# Designing a minibinder against nitrogen regulatory protein P-II

The binder covers a surface of Acaryochloris nitrogen regulatory protein P-II made mostly of β-strands, where aromatic side chains lie among lysines and arginines and a strand edge offers backbone hydrogen bonds.

Target sequence: MAQMRTITAFIRPQQCDQVKLVLVQLGIIDITLSDVKGFGRQQGSLQQYRGSDAEIRLHRKLKVEVKVDEEMVAPVVEKITFAARTGQVGDGKIFVSPLQKVVQVRTGEERVELA

Starting binder, 94 residues: SPEEEARAAAMRALIEIVIDYLESQGYKDVEFFFLVDESGENIYLYIFAKLPDDPNEELALVLRVRNGEVAMLFAQGPGAEEAQEAVREELERQ

The predicted pose of the binder on its target:
């Protein structure tokens, strides 16, 4: 039995097509995309953000979310990472989270994560 | 609009509370992302930070803000259990 995981990636918008392509090549077609705003910090300081002046350097990013079987996590993370990388600060983050339950809206079928 | 300004101010206050906590515990390289859903009613905040003695692992926190209420949806990584509790406690002080 396969355990399911959610992979959440924050990437540059310019890398969206490349990331979508590698996901489709891996057979992943249910892809959620959302526009987000991001801010990254070096050295732990937020003085530019904390001011009453709201001129904050926020960057547009895309949130890419897919759900995969656990055995696919490593290869999917690797392919997303490679497709999204530019080598510069602000390339983004990926995190993997448990997926407790999936329900097919059309049929009501359930898929429950087995620990 | 006044509602948008109030929401932005509440989000800034929330972000500052969480980041102040993380900095007080020695977390570094704090990064966040946020998303406002299409209705404008929900704000999702994703925060990442590194522990000083494990730079290859990252803390991830996910919060939802709706109508002034804050929910911790997810916490993962080094110190996640402590961070979740401390953030919840600090937010309850407000």
């Amino acid at each position: 039995m396969a355990q399911m995981r959610t992979i959440t990636a924050f990437i540059r918008p310019q890398q969206c097509d490349q990331v979508k392509l590698v996901l489709v090549q891996l057979g992943i077609i249910d892809i959620t995309l959302s526009d987000v705003k991001g801010f990254g910090r070096q050295q732990g300081s937020l003085q530019q953000y904390r001011g009453s002046d709201a001129e904050i350097r926020l960057h547009r990013k895309l949130k890419v979310e897919v759900k995969v079987d656990e055995e696919m996590v490593a290869p999917v993370v690797e392919k997303i990472t490679f497709a999204a990388r530019t080598g510069q600060v602000g390339d983004g983050k990926i995190f993997v989270s448990p997926l407790q339950k999936v329900v097919q809206v059309r049929t009501g079928e359930e898929r429950v994560e087995l620990a | 609009s006044p509602e948008e300004e109030a929401r932005a101010a509440a989000m800034r206050a929330l972000i500052e509370i969480v980041i102040d906590y993380l900095e007080s515990q020695g977390y570094k390289d704090v990064e966040f992302f946020f998303l406002v859903d299409e209705s404008g009613e929900n704000i999702y905040l994703y925060i990442f930070a590194k522990l000083p003695d494990d730079p290859n692992e990252e803390l991830a926190l996910v919060l939802r803000v709706r109508n002034g209420e804050v929910a911790m949806l997810f916490a993962q990584g080094p110190g996640a259990e402590e961070a979740q509790e401390a953030v919840r406690e600090e937010l309850e002080r407000q």

The binder pairs its first strand with target Lys37 and Phe39, rests its sheet on target Phe10 and Phe95, and adds contacts from its first helix. Every structure and binding outcome here is computed, not measured. Each round edits the working design, the highest-ranking sequence so far, and is compared with it.

Round 1. The edit A60V gives a predicted gain. Binder Ala60, in the third strand, has no steady contact with the target, whereas valine reaches target Phe95. Its added methyl groups probably fill space beside the ring and bury more nonpolar surface. Val60 enters the working design.

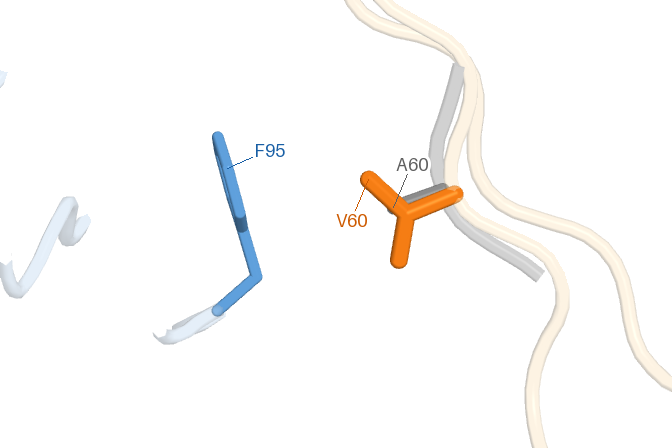
A60V beside target Phe95, with the old side chain gray, the new one orange and target residues blue. The close-ups each come from a single predicted structure, whose polar contacts are dashed; only those that persist from model to model count as bonds in the text.

Round 2. Together, F32V and F74E bring a large predicted gain. In the binder's first strand, Val32 keeps the backbone hydrogen bond to target Phe39 but stops packing against it. Binder Ile15 and Ile19 now meet that ring, suggesting that valine makes room for the helix, and binder Arg12 bonds to the backbone of target Ile56. In the fourth strand, Glu74 trades packing on target Phe95, Ser97 and Pro98 for a hydrogen bond to Ser97. Either edit could drive the gain, and both are kept.

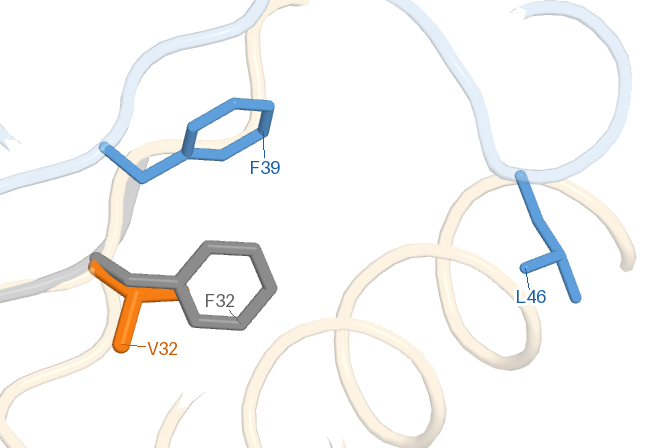
F32V with target Phe39 and Leu46.

Round 3. The variant carrying I15Q and L35V ranks far lower. Binder Gln15 still touches target Phe39 and adds Ile56, while Val35 retains the first strand's contact with target Val36. However, binder Ile19 leaves Phe39 and binder Arg12 loses its hydrogen bond. A polar amide may suit this nonpolar patch poorly, although the shorter valine could also contribute. Neither edit is kept.

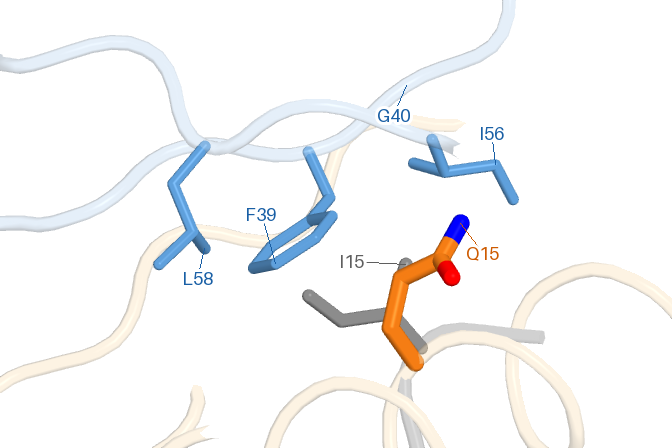
I15Q among target Phe39, Gly40, Ile56 and Leu58.

Round 4. Predicted binding is reduced by V62L with E74L. Binder Val62, in the third strand, lies against target Phe95, but leucine there finds no steady partner. Binder Leu74 packs against target Phe95 and Ser97 at the cost of the hydrogen bond to the serine. The new packing apparently does not repay these losses, and the working design stands.

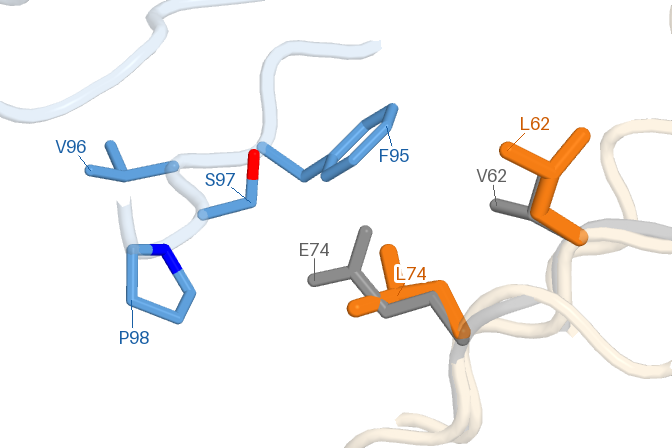
E74L and V62L near target Phe95, Val96, Ser97 and Pro98.

Round 5. The pair I15A and F33Y is predicted to be neutral. Binder Ala15 still touches target Phe39, joined by binder Met11 and Arg12, while Ile19 shifts to target Ile56. In the first strand, Tyr33 loses phenylalanine's contact with target Lys93, and binder Glu31 loses its salt bridge to that lysine. Gains and losses may cancel, and the pair is not adopted.

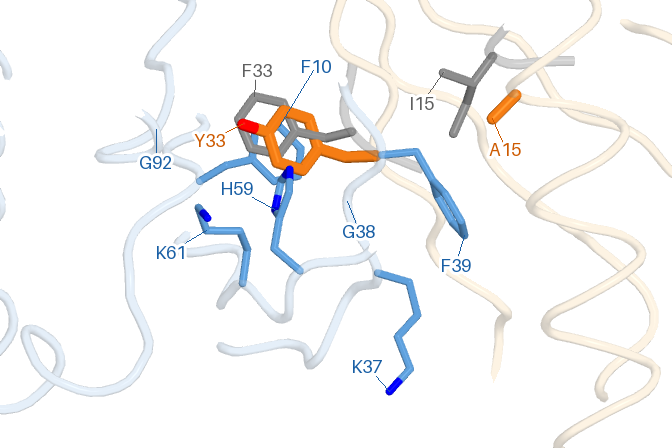
F33Y and I15A with target residues including Phe10, Phe39 and Lys61.

Round 6. Combining L35R and Q76E causes a large predicted loss. Binder Arg35 still contacts target Val36 but brings a positive charge close to target Lys63. In the fourth strand, Gln76 donates a hydrogen bond to the backbone of target Val96; charged glutamate cannot, and only grazes Pro98. Repulsion and the missing bond are both plausible causes. Both edits are discarded.

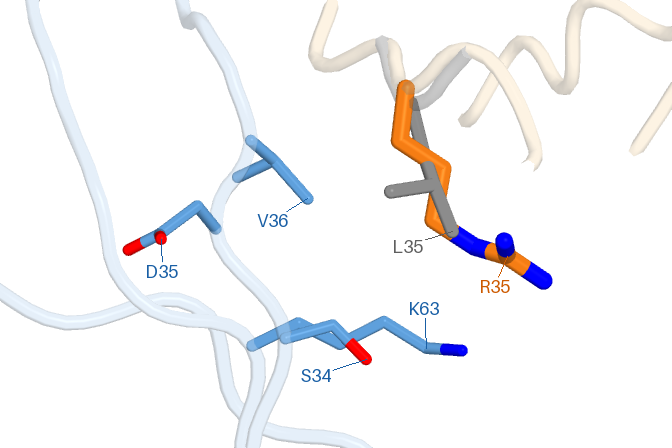
L35R beside target Ser34, Asp35, Val36 and Lys63.

Round 7. With D20Y and F33M, the design ranks lower. On the helix, Tyr20 reaches target Leu46, where aspartate has no lasting contact. Binder Met33 keeps target Phe10 and Lys61 but loses Gly38 and Lys93, so a flexible chain may fill this site less well than a flat ring. The working design is retained.

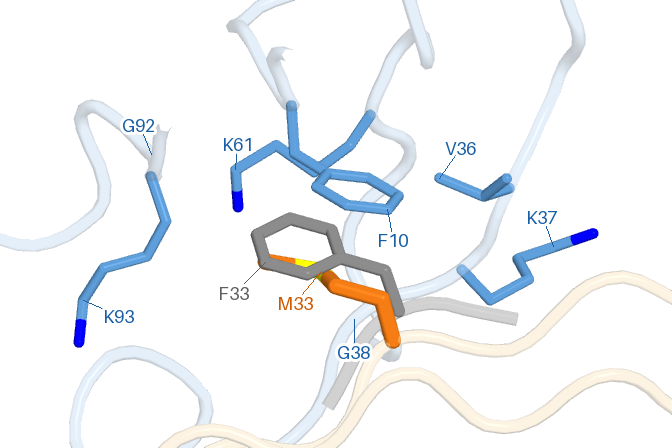
F33M with target residues including Phe10, Gly38, Lys61 and Lys93.

Round 8. F33Y paired with Q76N is predicted to impair binding. Binder Tyr33 keeps phenylalanine's partners this time, but Asn76, one methylene shorter than glutamine, no longer reaches the backbone of target Val96. That is a likely cost, though packing of binder Arg12 on target Ile56 and binder Tyr46 on target Lys63 also disappears. Neither edit advances.

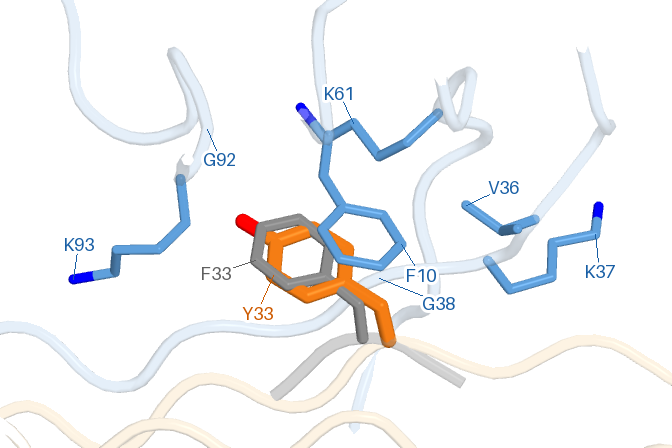
F33Y among target residues including Phe10, Gly38, Lys61 and Lys93.

Round 9. The edits F34D and E58W are predicted to be strongly deleterious. In the first strand, Asp34 preserves the backbone bond to target Lys37 but gives up packing on Lys37 and Leu58. In the third, Trp58 replaces a salt bridge to target Lys93 with packing alone. Placing a charge near the target leucine and breaking an ion pair may both be costly. The pair is dropped.

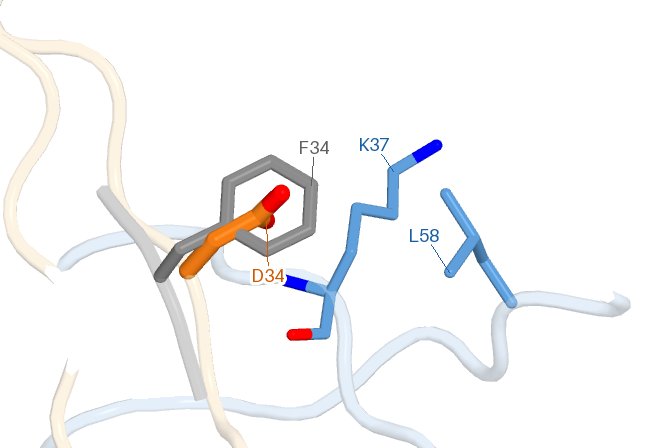
F34D beside target Lys37 and Leu58.

Round 10. Predicted binding is greatly reduced by I19Y with F48V. In the working design, binder Ile19 meets target Phe39, and Phe48, in the second strand, touches target Phe10, Lys93 and Phe95. The variant cannot be placed reliably on the target, so crowding by tyrosine or a cavity left by valine remains conjecture. Neither is kept.

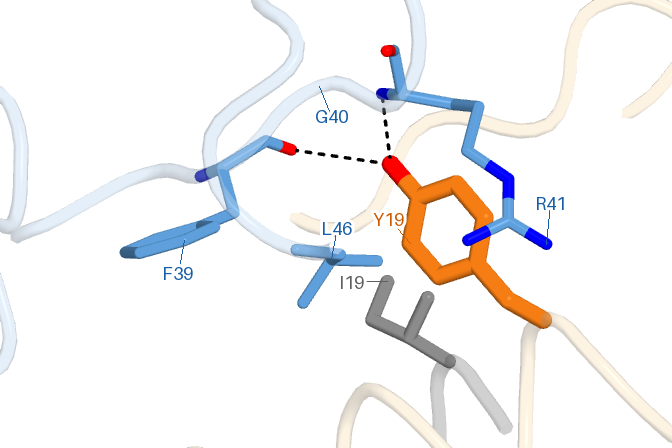
I19Y with target Phe39, Gly40, Arg41 and Leu46.

Round 11. E31T and E58Q together give a predicted loss. Both binder glutamates form salt bridges with target Lys93, whereas Thr31 only packs against it and Gln58 scarcely reaches it. Binder Asp29 forms a substitute bridge, apparently too little to offset removing two negative charges. The working design keeps its glutamates.

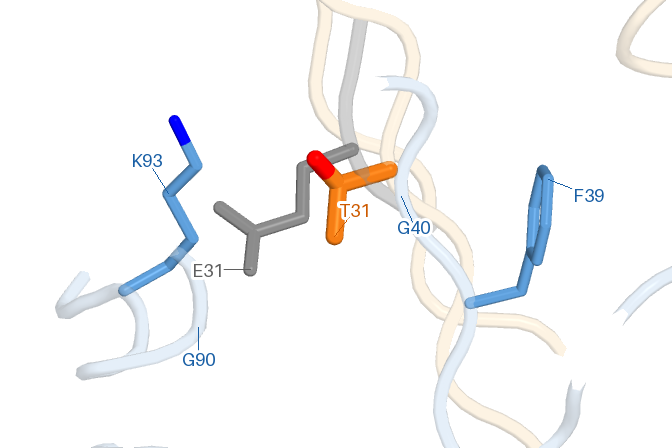
E31T near target Phe39, Gly40, Gly90 and Lys93.

Round 12. A variant with F34R and F48Y ranks far lower and is set aside. No dependable model of its complex emerges, so contacts cannot explain the result. Binder Arg34 might be repelled by target Lys37, and the hydroxyl of binder Tyr48 might fit poorly against target Phe10 and Phe95.

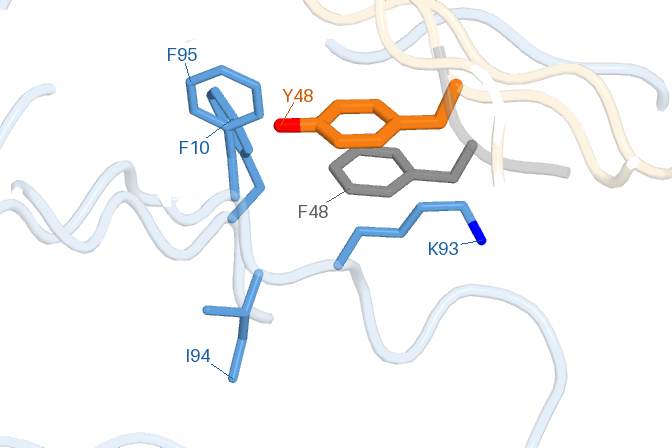
F48Y with target Phe10, Lys93, Ile94 and Phe95.

Round 13. Making E31D and F48L is predicted to impair binding. Binder Asp31 keeps the salt bridge to target Lys93, and binder Asp29 gains one as Glu58 loses its own. Binder Leu48 adds a backbone hydrogen bond to that lysine but no longer touches target Phe10. Leucine may be too small to span the aromatic patch, though the rearranged charges could matter too. Both edits are dropped.

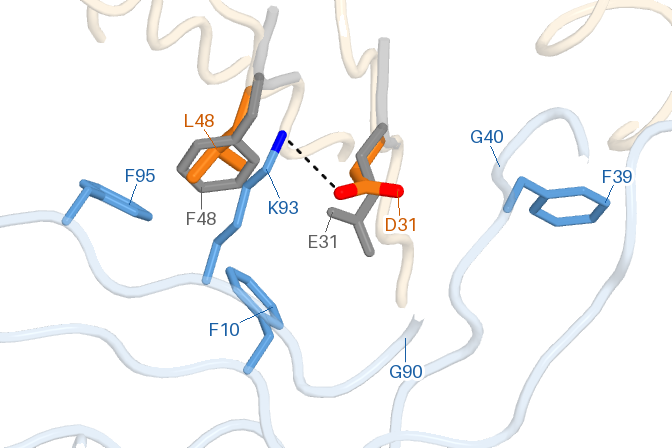
E31D and F48L with target residues including Phe10, Lys93 and Phe95.

Round 14. The single edit A8E leaves predicted binding essentially unchanged. Glu8, on the binder's helix, touches target Leu58, whereas alanine has no steady contact. A charged side chain probably gains little from meeting a leucine, and Ala8 stays.

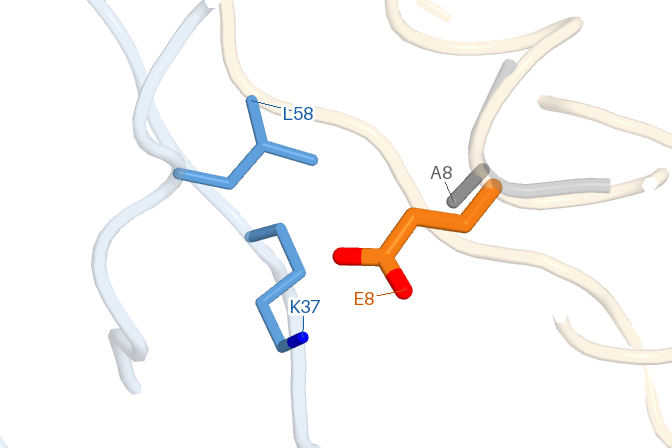
A8E near target Lys37 and Leu58.

Round 15. Predicted binding is improved by I15A with F34A. Binder Ala34 keeps the backbone bond to target Lys37 while shedding its packing on Lys37 and Leu58. As in round 5, binder Met11 and Arg12 join Ala15 on target Phe39, Ile19 reaches target Ile56, and Glu31 loses its salt bridge; here Ile19 also holds Phe39. The two small side chains may let the helix settle closer to the target. Both enter the working design.

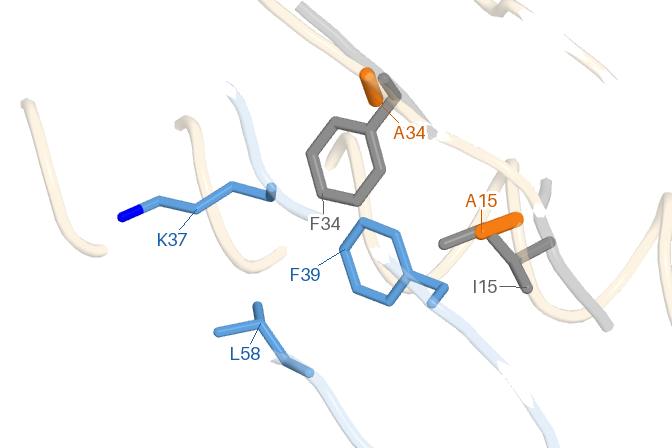
F34A and I15A with target Lys37, Phe39 and Leu58.

Round 16. L35V combined with Q76E produces a large predicted loss. In the working design, binder Leu35 contacts target Val36 and Lys63, and binder Gln76 bonds to the backbone of target Val96. The variant's placement is too uncertain to show what replaces these contacts. Each edit also appears in an earlier large loss, but neither is tested alone, and neither is kept.

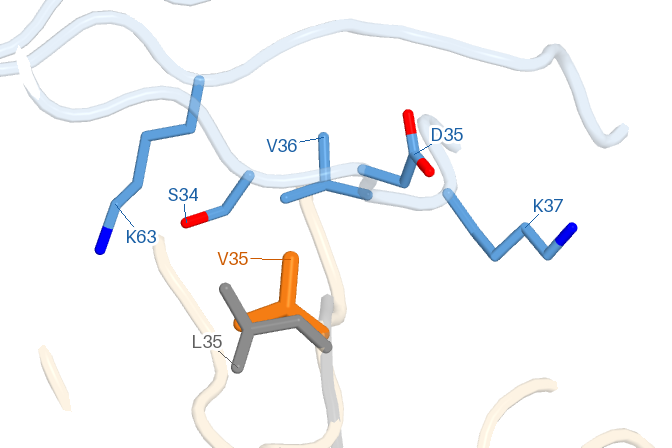
L35V, laid onto the working design's pose, with target residues including Val36 and Lys63.

The best design overall comes from round 15. It carries I15A, F32V, F34A, A60V and F74E and ranks far higher than the start.

Final binder sequence: SPEEEARAAAMRALAEIVIDYLESQGYKDVEVFALVDESGENIYLYIFAKLPDDPNEELVLVLRVRNGEVAMLEAQGPGAEEAQEAVREELERQ

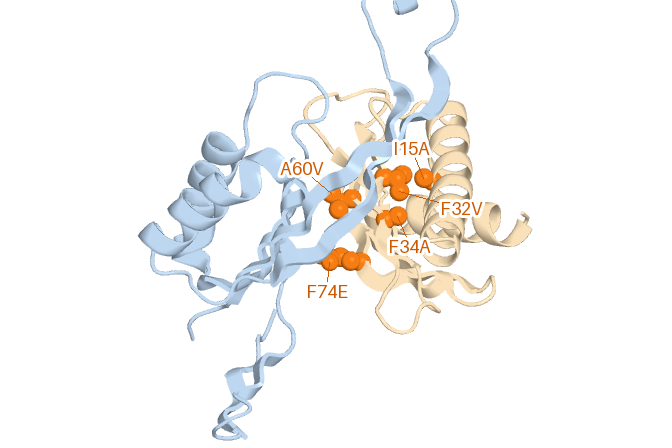
The final complex, with the target pale blue, the binder pale orange and side chains that differ from the start as orange spheres.

The predictions favor a binder whose positions 32 and 34 pair through the backbone with target Phe39 and Lys37. Small nonpolar side chains suit these positions and position 15, with binder Met11, Arg12 and Ile19 gathered around target Phe39. On the sheet, they favor binder Phe33, Tyr46 and Phe48 over the patch formed by target Phe10 and Phe95, valines at 60 and 62 against Phe95, and leucine at 35 against target Val36. The favored polar contacts join binder Glu58 to target Lys93, binder Asp20 and Glu23 to target Arg41, and binder Gln76 to the backbone of target Val96.

Because most edits come in pairs, individual liabilities are less certain. The predictions disfavor variants that put a charge at binder position 34 or 35, place glutamine at 15, replace Phe48 or Gln76, or remove both glutamates facing target Lys93.